Substitutions in a nanobody directed at a MerR family regulator

The target was a MerR family transcriptional regulator from Nonomuraea muscovyensis, possibly a single domain of it.

Target sequence: MEQVADQLGTATEIARALHGLCANLTPAMIRGYAHRGHMVNRGHDKTGRPLYRVGDVLDLLIEKIAG

Starting nanobody (numbered sequentially): QVQLQESGGGLEQPGGSLRLSCATSGVISDLNLVGWYRQAPGKQRELVATFISNVGIYYADFVEGRFTISRDNAKNTVYLQMNGLRPEDTAVYYCHAYDNGGGDGPPKNYWGQGTQVTVSS

This is the structural model for those sequences.
Amino acid sequence: MEQVADQLGTATEIARALHGLCANLTPAMIRGYAHRGHMVNRGHDKTGRPLYRVGDVLDLLIEKIAG
Amino acid sequence: QVQLQESGGGLEQPGGSLRLSCATSGVISDLNLVGWYRQAPGKQRELVATFISNVGIYYADFVEGRFTISRDNAKNTVYLQMNGLRPEDTAVYYCHAYDNGGGDGPPKNYWGQGTQVTVSS
Repeated sequence: MEQVADQLGTATEIARALHGLCANLTPAMIRGYAHRGHMVNRGHDKTGRPLYRVGDVLDLLIEKIAG
Repeated sequence: QVQLQESGGGLEQPGGSLRLSCATSGVISDLNLVGWYRQAPGKQRELVATFISNVGIYYADFVEGRFTISRDNAKNTVYLQMNGLRPEDTAVYYCHAYDNGGGDGPPKNYWGQGTQVTVSS
């Protein structure tokens, strides 16, 4: 299948999608990474929630896993 | 315990192709990550491409569509088709697997011995 890196999601959507890779990843952790400048939001959904790039979250997780 | 064995590396001309194989002793569909890293002399090891269980495939930006990861679950083998090779692709390519333990133990990373890819300048 396809490159997943450019897909966008809310913190909740990404945490759910990546649960199998990292069960400890929470939406709060994703929002925290953005608050601390480790990644940026990529827009907002219809209800105003920030959207994040899946690849940005994966970069952080994979560095921790294989780093 | 997962054992990984790479093959298929070699010397190529710019623009050429190579296909790397990684035989695994484990069931690759049970692994949380299975894919390829590379390390060039004097540089840090970097991700090339990986399957992510229940998510999809992740390619590093430098791949630029030139490489394709694939797998054969029946043979427990992962492949990297490398096209459009460039001198900067010269590196040792490592097969990598990650098992997060799934509640049965600590997470573990597994690495192969590596296979050399050399692209002439």

All structures and binding outcomes described here were computed rather than measured.

1. The mutant Ile52→Val + Ser53→Thr + Tyr59→Asn + Asp104→Tyr was favored over the starting nanobody by the calculation and became the best design so far. In CDR2, the smaller Val52 still lay against target Leu21 and Leu58, while Thr53, a methyl group larger than serine, gained contact with target Gly20 and Leu21. Asn59 only grazed target Gln3, which the tyrosine had engaged, and CDR3 position 104 made no lasting contact either way. Binder Asn100 gained a hydrogen bond to the target Leu21 backbone, whereas binder Val55 and Ile57 lost contacts. The added packing may have helped, but no substitution was isolated.

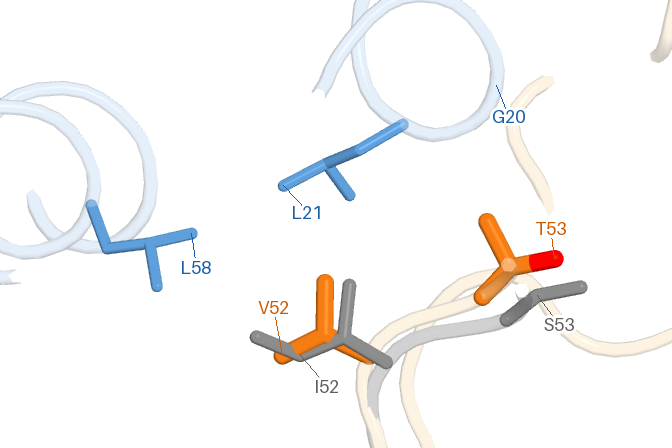
Ile52→Val and Ser53→Thr beside target Gly20, Leu21 and Leu58, with old side chains gray, new ones orange and target residues blue. The close-ups each come from a single predicted structure, whose polar contacts are dashed; the text goes by what most predictions agree on, which may be fewer bonds.

2. With Asn32→Val + Asn54→Thr + Ile57→Asp + Tyr98→Leu, predicted binding was far weaker than for the best design so far. No reliable complex was obtained, so the new contacts were unknown. Previously, Asn32 in CDR1 had hydrogen-bonded to the target Gly20 backbone and Tyr98 in CDR3 had covered target Leu21 and Ile65, while the two CDR2 residues were peripheral. Loss of the aromatic ring was one plausible cause among several.

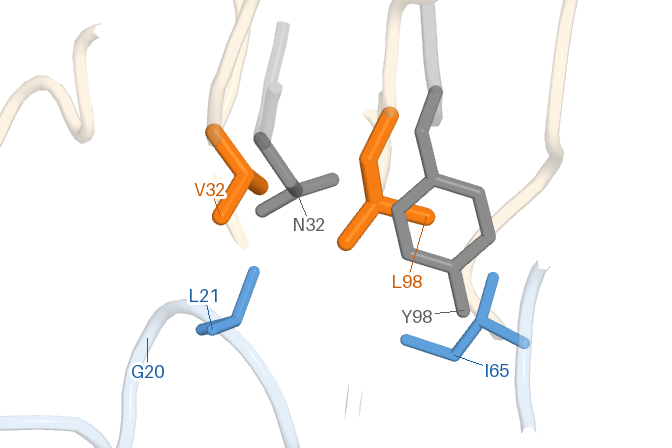
Tyr98→Leu and Asn32→Val with target Gly20, Leu21 and Ile65.

3. Thr53→Asn + Asn109→Met was strongly disfavored, and the mutant could not be placed on the target with confidence. Asn109 in CDR3 had rested on target Ile65 and hydrogen-bonded to its backbone. A methionine side chain cannot donate such a bond, and asparagine at binder position 53 lacks threonine's methyl group, so either change could have been responsible.

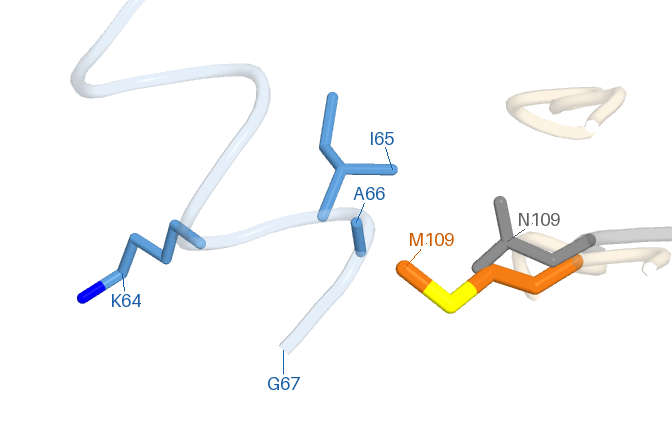
Asn109→Met with target Lys64, Ile65, Ala66 and Gly67.

4. Asn100→His, in CDR3, gave much lower predicted affinity. The asparagine had hydrogen-bonded to the backbone of target Gly20 and Leu21. Histidine can also donate hydrogen bonds, but its bulkier ring presumably could not reproduce the amide's geometry, although the modelled complex was too uncertain to confirm this.

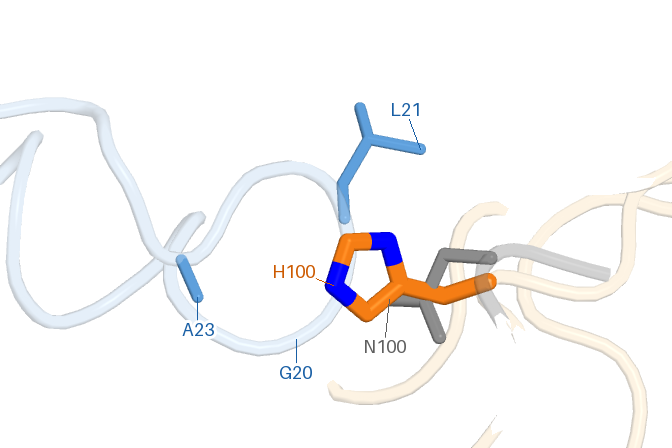
Asn100→His with target Gly20, Leu21 and Ala23.

5. The CDR1 substitution Leu33→Tyr was far inferior by the score. Leucine had fitted against target Leu21 and Ile65, an aliphatic side chain on an aliphatic surface. The mutant had no dependable binding geometry, which suggested that this site could not accommodate a long aromatic side chain with a polar tip.

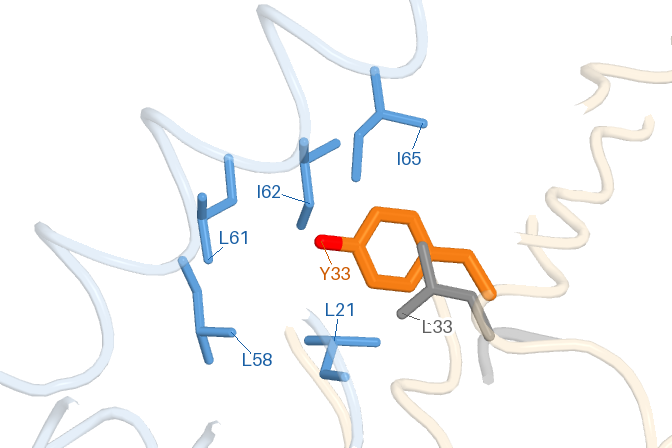
Leu33→Tyr among target Leu21, Leu58, Leu61, Ile62 and Ile65.

6. For Asn32→Pro + Ile57→Pro, predicted binding was stronger, and both prolines were carried forward. Binder position 32 exchanged its hydrogen bond to the target Gly20 backbone for nonpolar contact with target Leu21. In CDR2, Ile57 had only brushed target Val4, and Pro57 found no steady partner. Binder Thr53 and Asn100 lost their links to target Leu21. The new packing, or stiffening of the loops by proline, may have outweighed these losses, but the two substitutions were not tested separately.

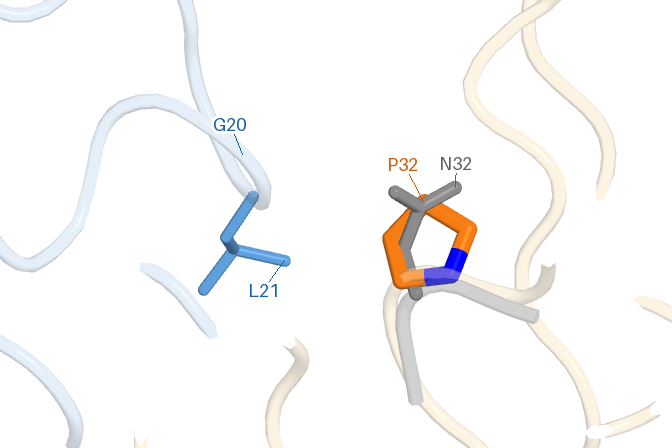
Asn32→Pro with target Gly20 and Leu21.

7. The calculation heavily disfavored Thr50→Asn relative to the new best design so far. Both residues at this CDR2 position only skimmed target Ile62, so the direct contact did not explain the result. Binder Leu33 gained target Ile62, but binder Val52 parted from target Leu58 and binder Thr53 from target Gly20. The β-branched threonine may therefore have helped to position the loop.

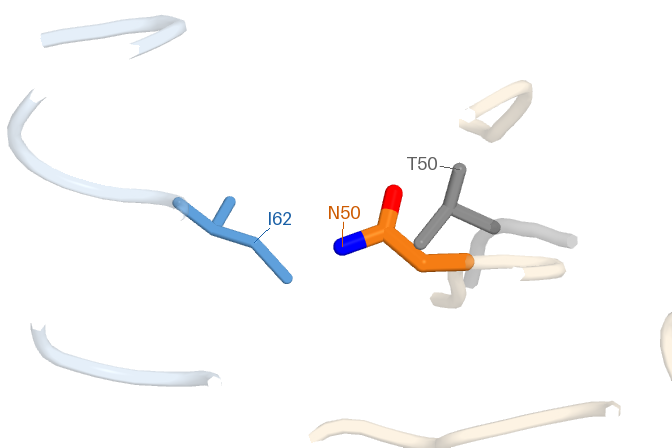
Thr50→Asn beside target Ile62.

8. Tyr58→Leu, in CDR2, lowered predicted affinity sharply. The tyrosine had lain against target Ala5, Leu58 and Ile62 while hydrogen-bonding to target Asp59 and the target Gly55 backbone. Its replacement made only glancing contacts and neither bond. Elsewhere, binder Leu33 gained target Ile62 and binder Thr53 lost target Gly20. Hydrophobicity alone appeared insufficient at a site suited to both the reach of a ring and a terminal hydroxyl.

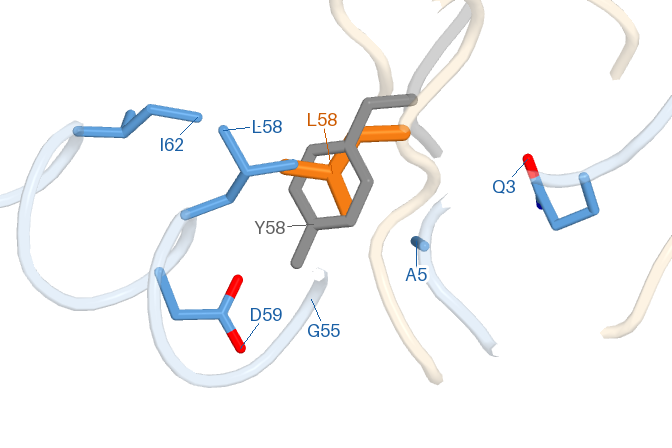
Binder Tyr58→Leu with target Gln3, Ala5, Gly55, Leu58, Asp59 and Ile62.

9. The pair Asn59→Lys + Tyr98→Leu proved greatly inferior by the score. In the best design so far, the backbone of binder Asn59 hydrogen-bonded to target Gln3, whereas Lys59 had no stable contact. Binder Leu98 retained target Ile65 but no longer reached target Leu21, and binder Leu33 and Thr53 also lost contacts. New interactions from binder Asn100 and Tyr104 did not compensate. Thinner coverage of the hydrophobic surface probably contributed, although the lysine may have shared the blame.

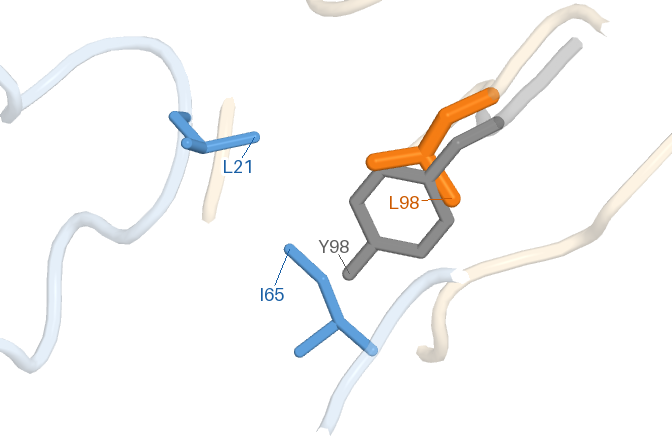
Tyr98→Leu with target Leu21 and Ile65.

10. Pro32→Asn + Val52→Ile + Thr53→Ser + Asn59→Tyr restored four starting residues, and predicted binding was weaker. Binder Asn32 recovered its bond to the target Gly20 backbone at the expense of proline's contact with target Leu21, and binder Ser53 lost hold of target Gly20. Binder Tyr59 leaned on target Gln3 without the backbone bond, while Ile52 kept valine's partners. The result was consistent with a benefit from compact packing around target Gly20 and Leu21, without singling out one position.

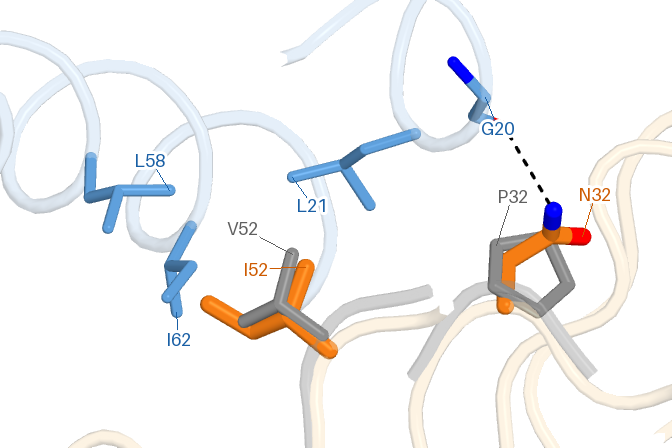
Val52→Ile and Pro32→Asn with target Gly20, Leu21, Leu58 and Ile62.

11. Thr53→Ile + Tyr58→Gly + Asn59→Gln + Tyr98→Arg was disfavored by a wide margin and yielded no trustworthy complex. Glycine removed the ring and hydroxyl that had engaged the site around target Asp59 and Ile62, and arginine introduced a charge where tyrosine had covered target Leu21 and Ile65. Both were likely liabilities, though inseparable from the other two changes.

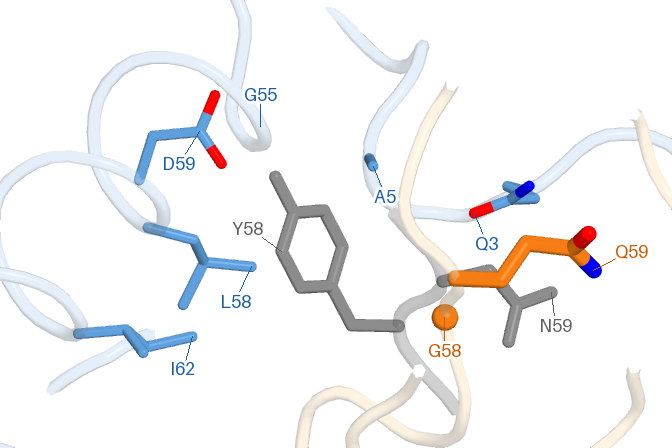
Tyr58→Gly and Asn59→Gln, laid onto the earlier design's pose, with target Gln3, Ala5, Asp59 and Ile62.

12. With Pro32→Tyr + Tyr58→Asn, predicted affinity was far lower, and the binding arrangement was unresolved. Asparagine was probably too short to replace tyrosine's bonds to target Gly55 and Asp59, and it offered little nonpolar surface. A large ring at binder position 32 may also have fitted poorly where proline had met target Leu21.

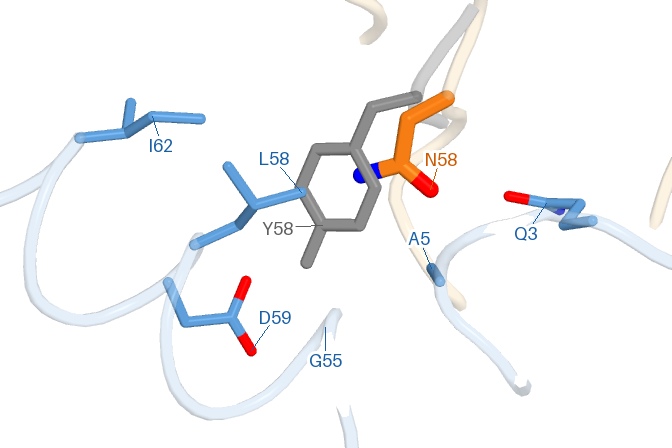
Tyr58→Asn, superimposed on the earlier design's pose, with target Ala5, Gly55, Leu58, Asp59 and Ile62.

13. Val34→Leu, in CDR1, was superior by the score and was incorporated into the best design so far. Neither residue touched the target consistently, but the neighboring binder Leu33 added target Ile62 to its partners. The benefit thus seemed indirect, perhaps arising from repacking within the nanobody. The same contact had appeared in disfavored mutants 7 and 8, so it did not guarantee improvement.

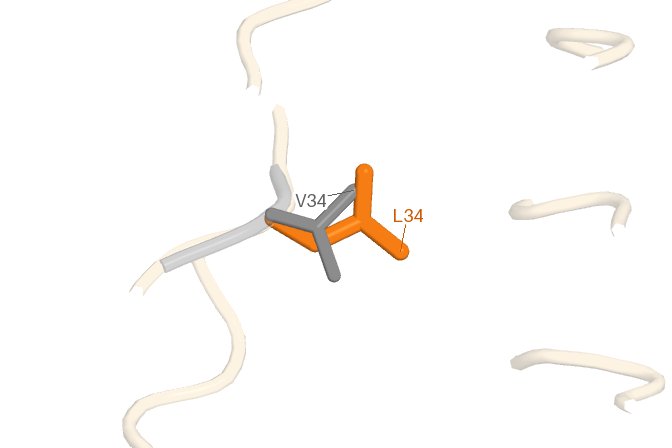
Val34→Leu, with no target residue near enough to be drawn.

14. Val52→Thr + Tyr98→Phe made predicted binding much weaker. Binder Phe98 preserved the contacts with target Leu21 and Ile65, but Thr52 scarcely reached target Leu58, against which valine had packed, and binder Thr53 lost target Gly20. Threonine resembles valine in shape but replaces a methyl with a hydroxyl, plausibly a poor match for a leucine surface. A role for the missing tyrosine hydroxyl could not be excluded.

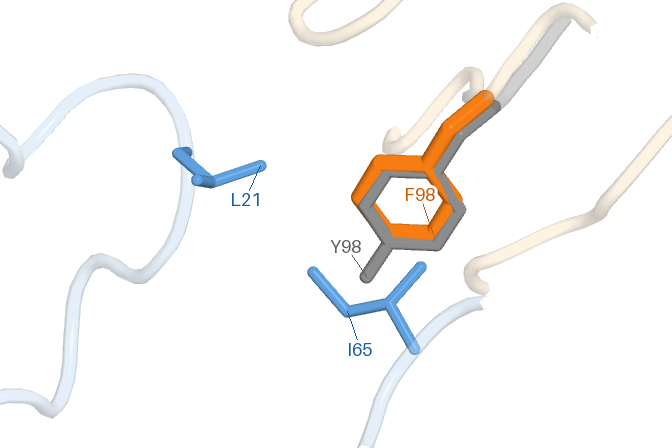
Tyr98→Phe with target Leu21 and Ile65.

15. Asn54→Gly left predicted affinity essentially unchanged and was not retained. This CDR2 asparagine had lightly touched target Ala17 and Gly20, and glycine kept only the faint contact with the former. The side chain apparently contributed little at the rim of the interface.

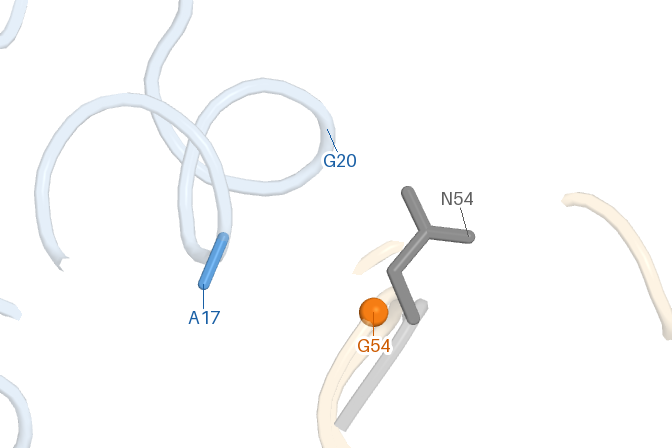
Asn54→Gly near target Ala17 and Gly20.

16. The reversions Pro32→Asn + Thr53→Ser + Pro57→Ile + Asn59→Tyr were strongly disfavored by the calculation. Several contacts were nevertheless gained: binder Ile57 formed backbone hydrogen bonds with target Glu2 and Val4, binder Tyr59 lay against target Met1 and Gln3, binder Val55 reached target Leu18, and binder Asp61 formed a salt bridge with target Arg53. Binder Asn32 again bonded to the target Gly20 backbone. However, binder positions 32, 33 and 53 lost their packing against target Leu21, Ile62 and Gly20, respectively. Central packing seemed to count for more than additional contacts at the periphery.

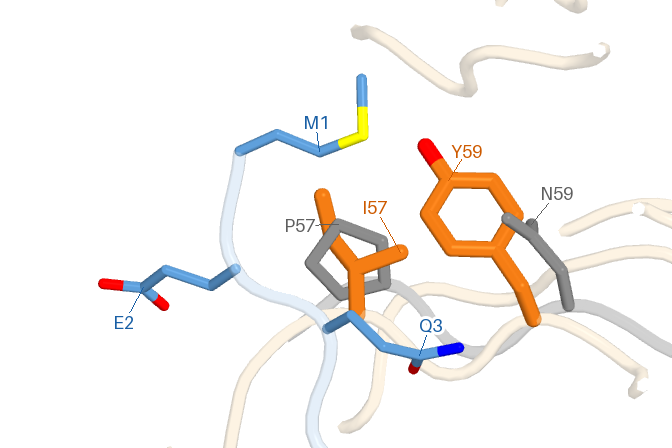
Pro57→Ile and Asn59→Tyr with target Met1, Glu2 and Gln3.

17. The charge reversal Lys108→Glu, in CDR3, was about equal by the score, leaving the best design so far in place. Neither side chain engaged the target steadily, which probably explained the indifference to charge.

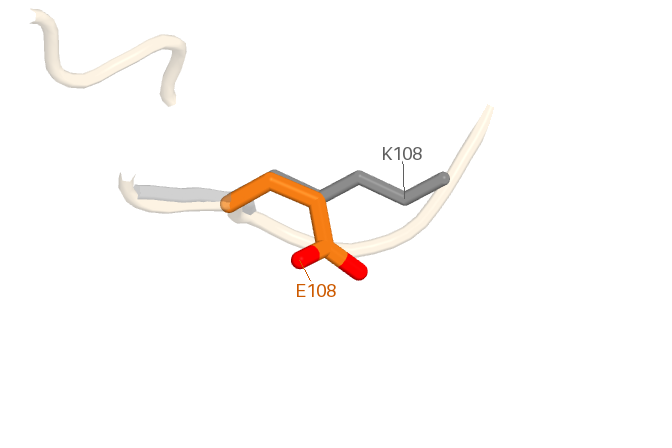
Lys108→Glu, with no target residue close enough to be shown.

18. For Pro32→Arg + Leu33→Asp + Val52→Leu + Tyr98→Val, predicted binding was far weaker, and no credible placement emerged. The replaced residues had together covered target Leu21, Leu58, Ile62 and Ile65. Burying two charged groups against that surface would be costly, and valine would cover less of it than tyrosine, but the individual effects remained unknown.

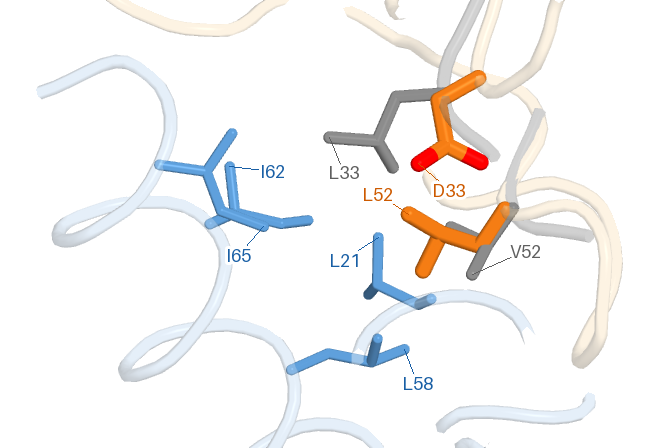
Leu33→Asp and Val52→Leu, laid onto the earlier design's pose, with target Leu21, Leu58, Ile62 and Ile65.

The best design overall was mutant 13, which carried Asn32→Pro + Val34→Leu + Ile52→Val + Ser53→Thr + Ile57→Pro + Tyr59→Asn + Asp104→Tyr. It was far superior to the starting nanobody by the score, and its interface was modelled with moderate confidence.

Final sequence: QVQLQESGGGLEQPGGSLRLSCATSGVISDLPLLGWYRQAPGKQRELVATFVTNVGPYNADFVEGRFTISRDNAKNTVYLQMNGLRPEDTAVYYCHAYDNGGGYGPPKNYWGQGTQVTVSS

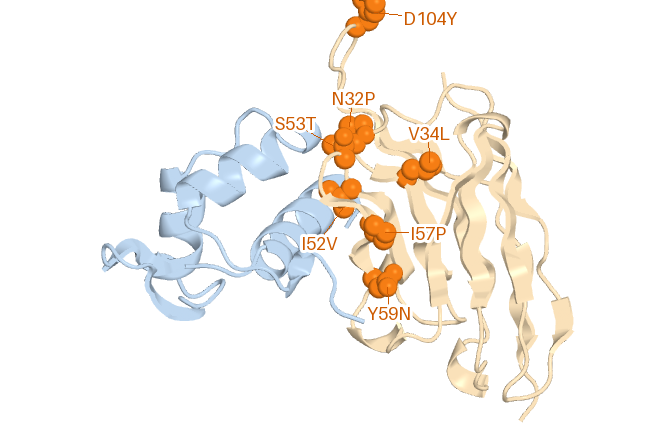
The whole final complex, with the target pale blue, the binder pale orange and the side chains that differ from the start as orange spheres.

Taken together, the predictions favored close nonpolar coverage of the helical surface formed by target Leu21, Leu58, Ile62 and Ile65. The binder supplied this through compact Pro32 and Val52, aliphatic Leu33 and aromatic Tyr98, although only Leu33 among these was tested alone. Framework Tyr37 and Leu47, never varied, met target Ala66 and Ile62. At binder position 58, the calculation preferred tyrosine, whose ring packed against the target while its hydroxyl could bond to target Gly55 and Asp59.

Around this core, the favored design used small polar residues: Asn100 and Asn109 bonded to the target backbone at Gly20 and Ile65, Thr53 rested on target Gly20, and the Asn59 backbone bonded to target Gln3. Binder Leu34 and Thr50 were preferred despite little or no direct contact, probably as supports for the loops, whereas positions 54 and 108 each tolerated the one change tried alone. The predictions argued most directly against tyrosine at binder position 33, asparagine at 50, leucine at 58 and histidine at 100. From combined substitutions, they also discouraged removing the ring at 98, setting charged or polar groups against the hydrophobic surface, and trading central packing for contacts near the target's N-terminus.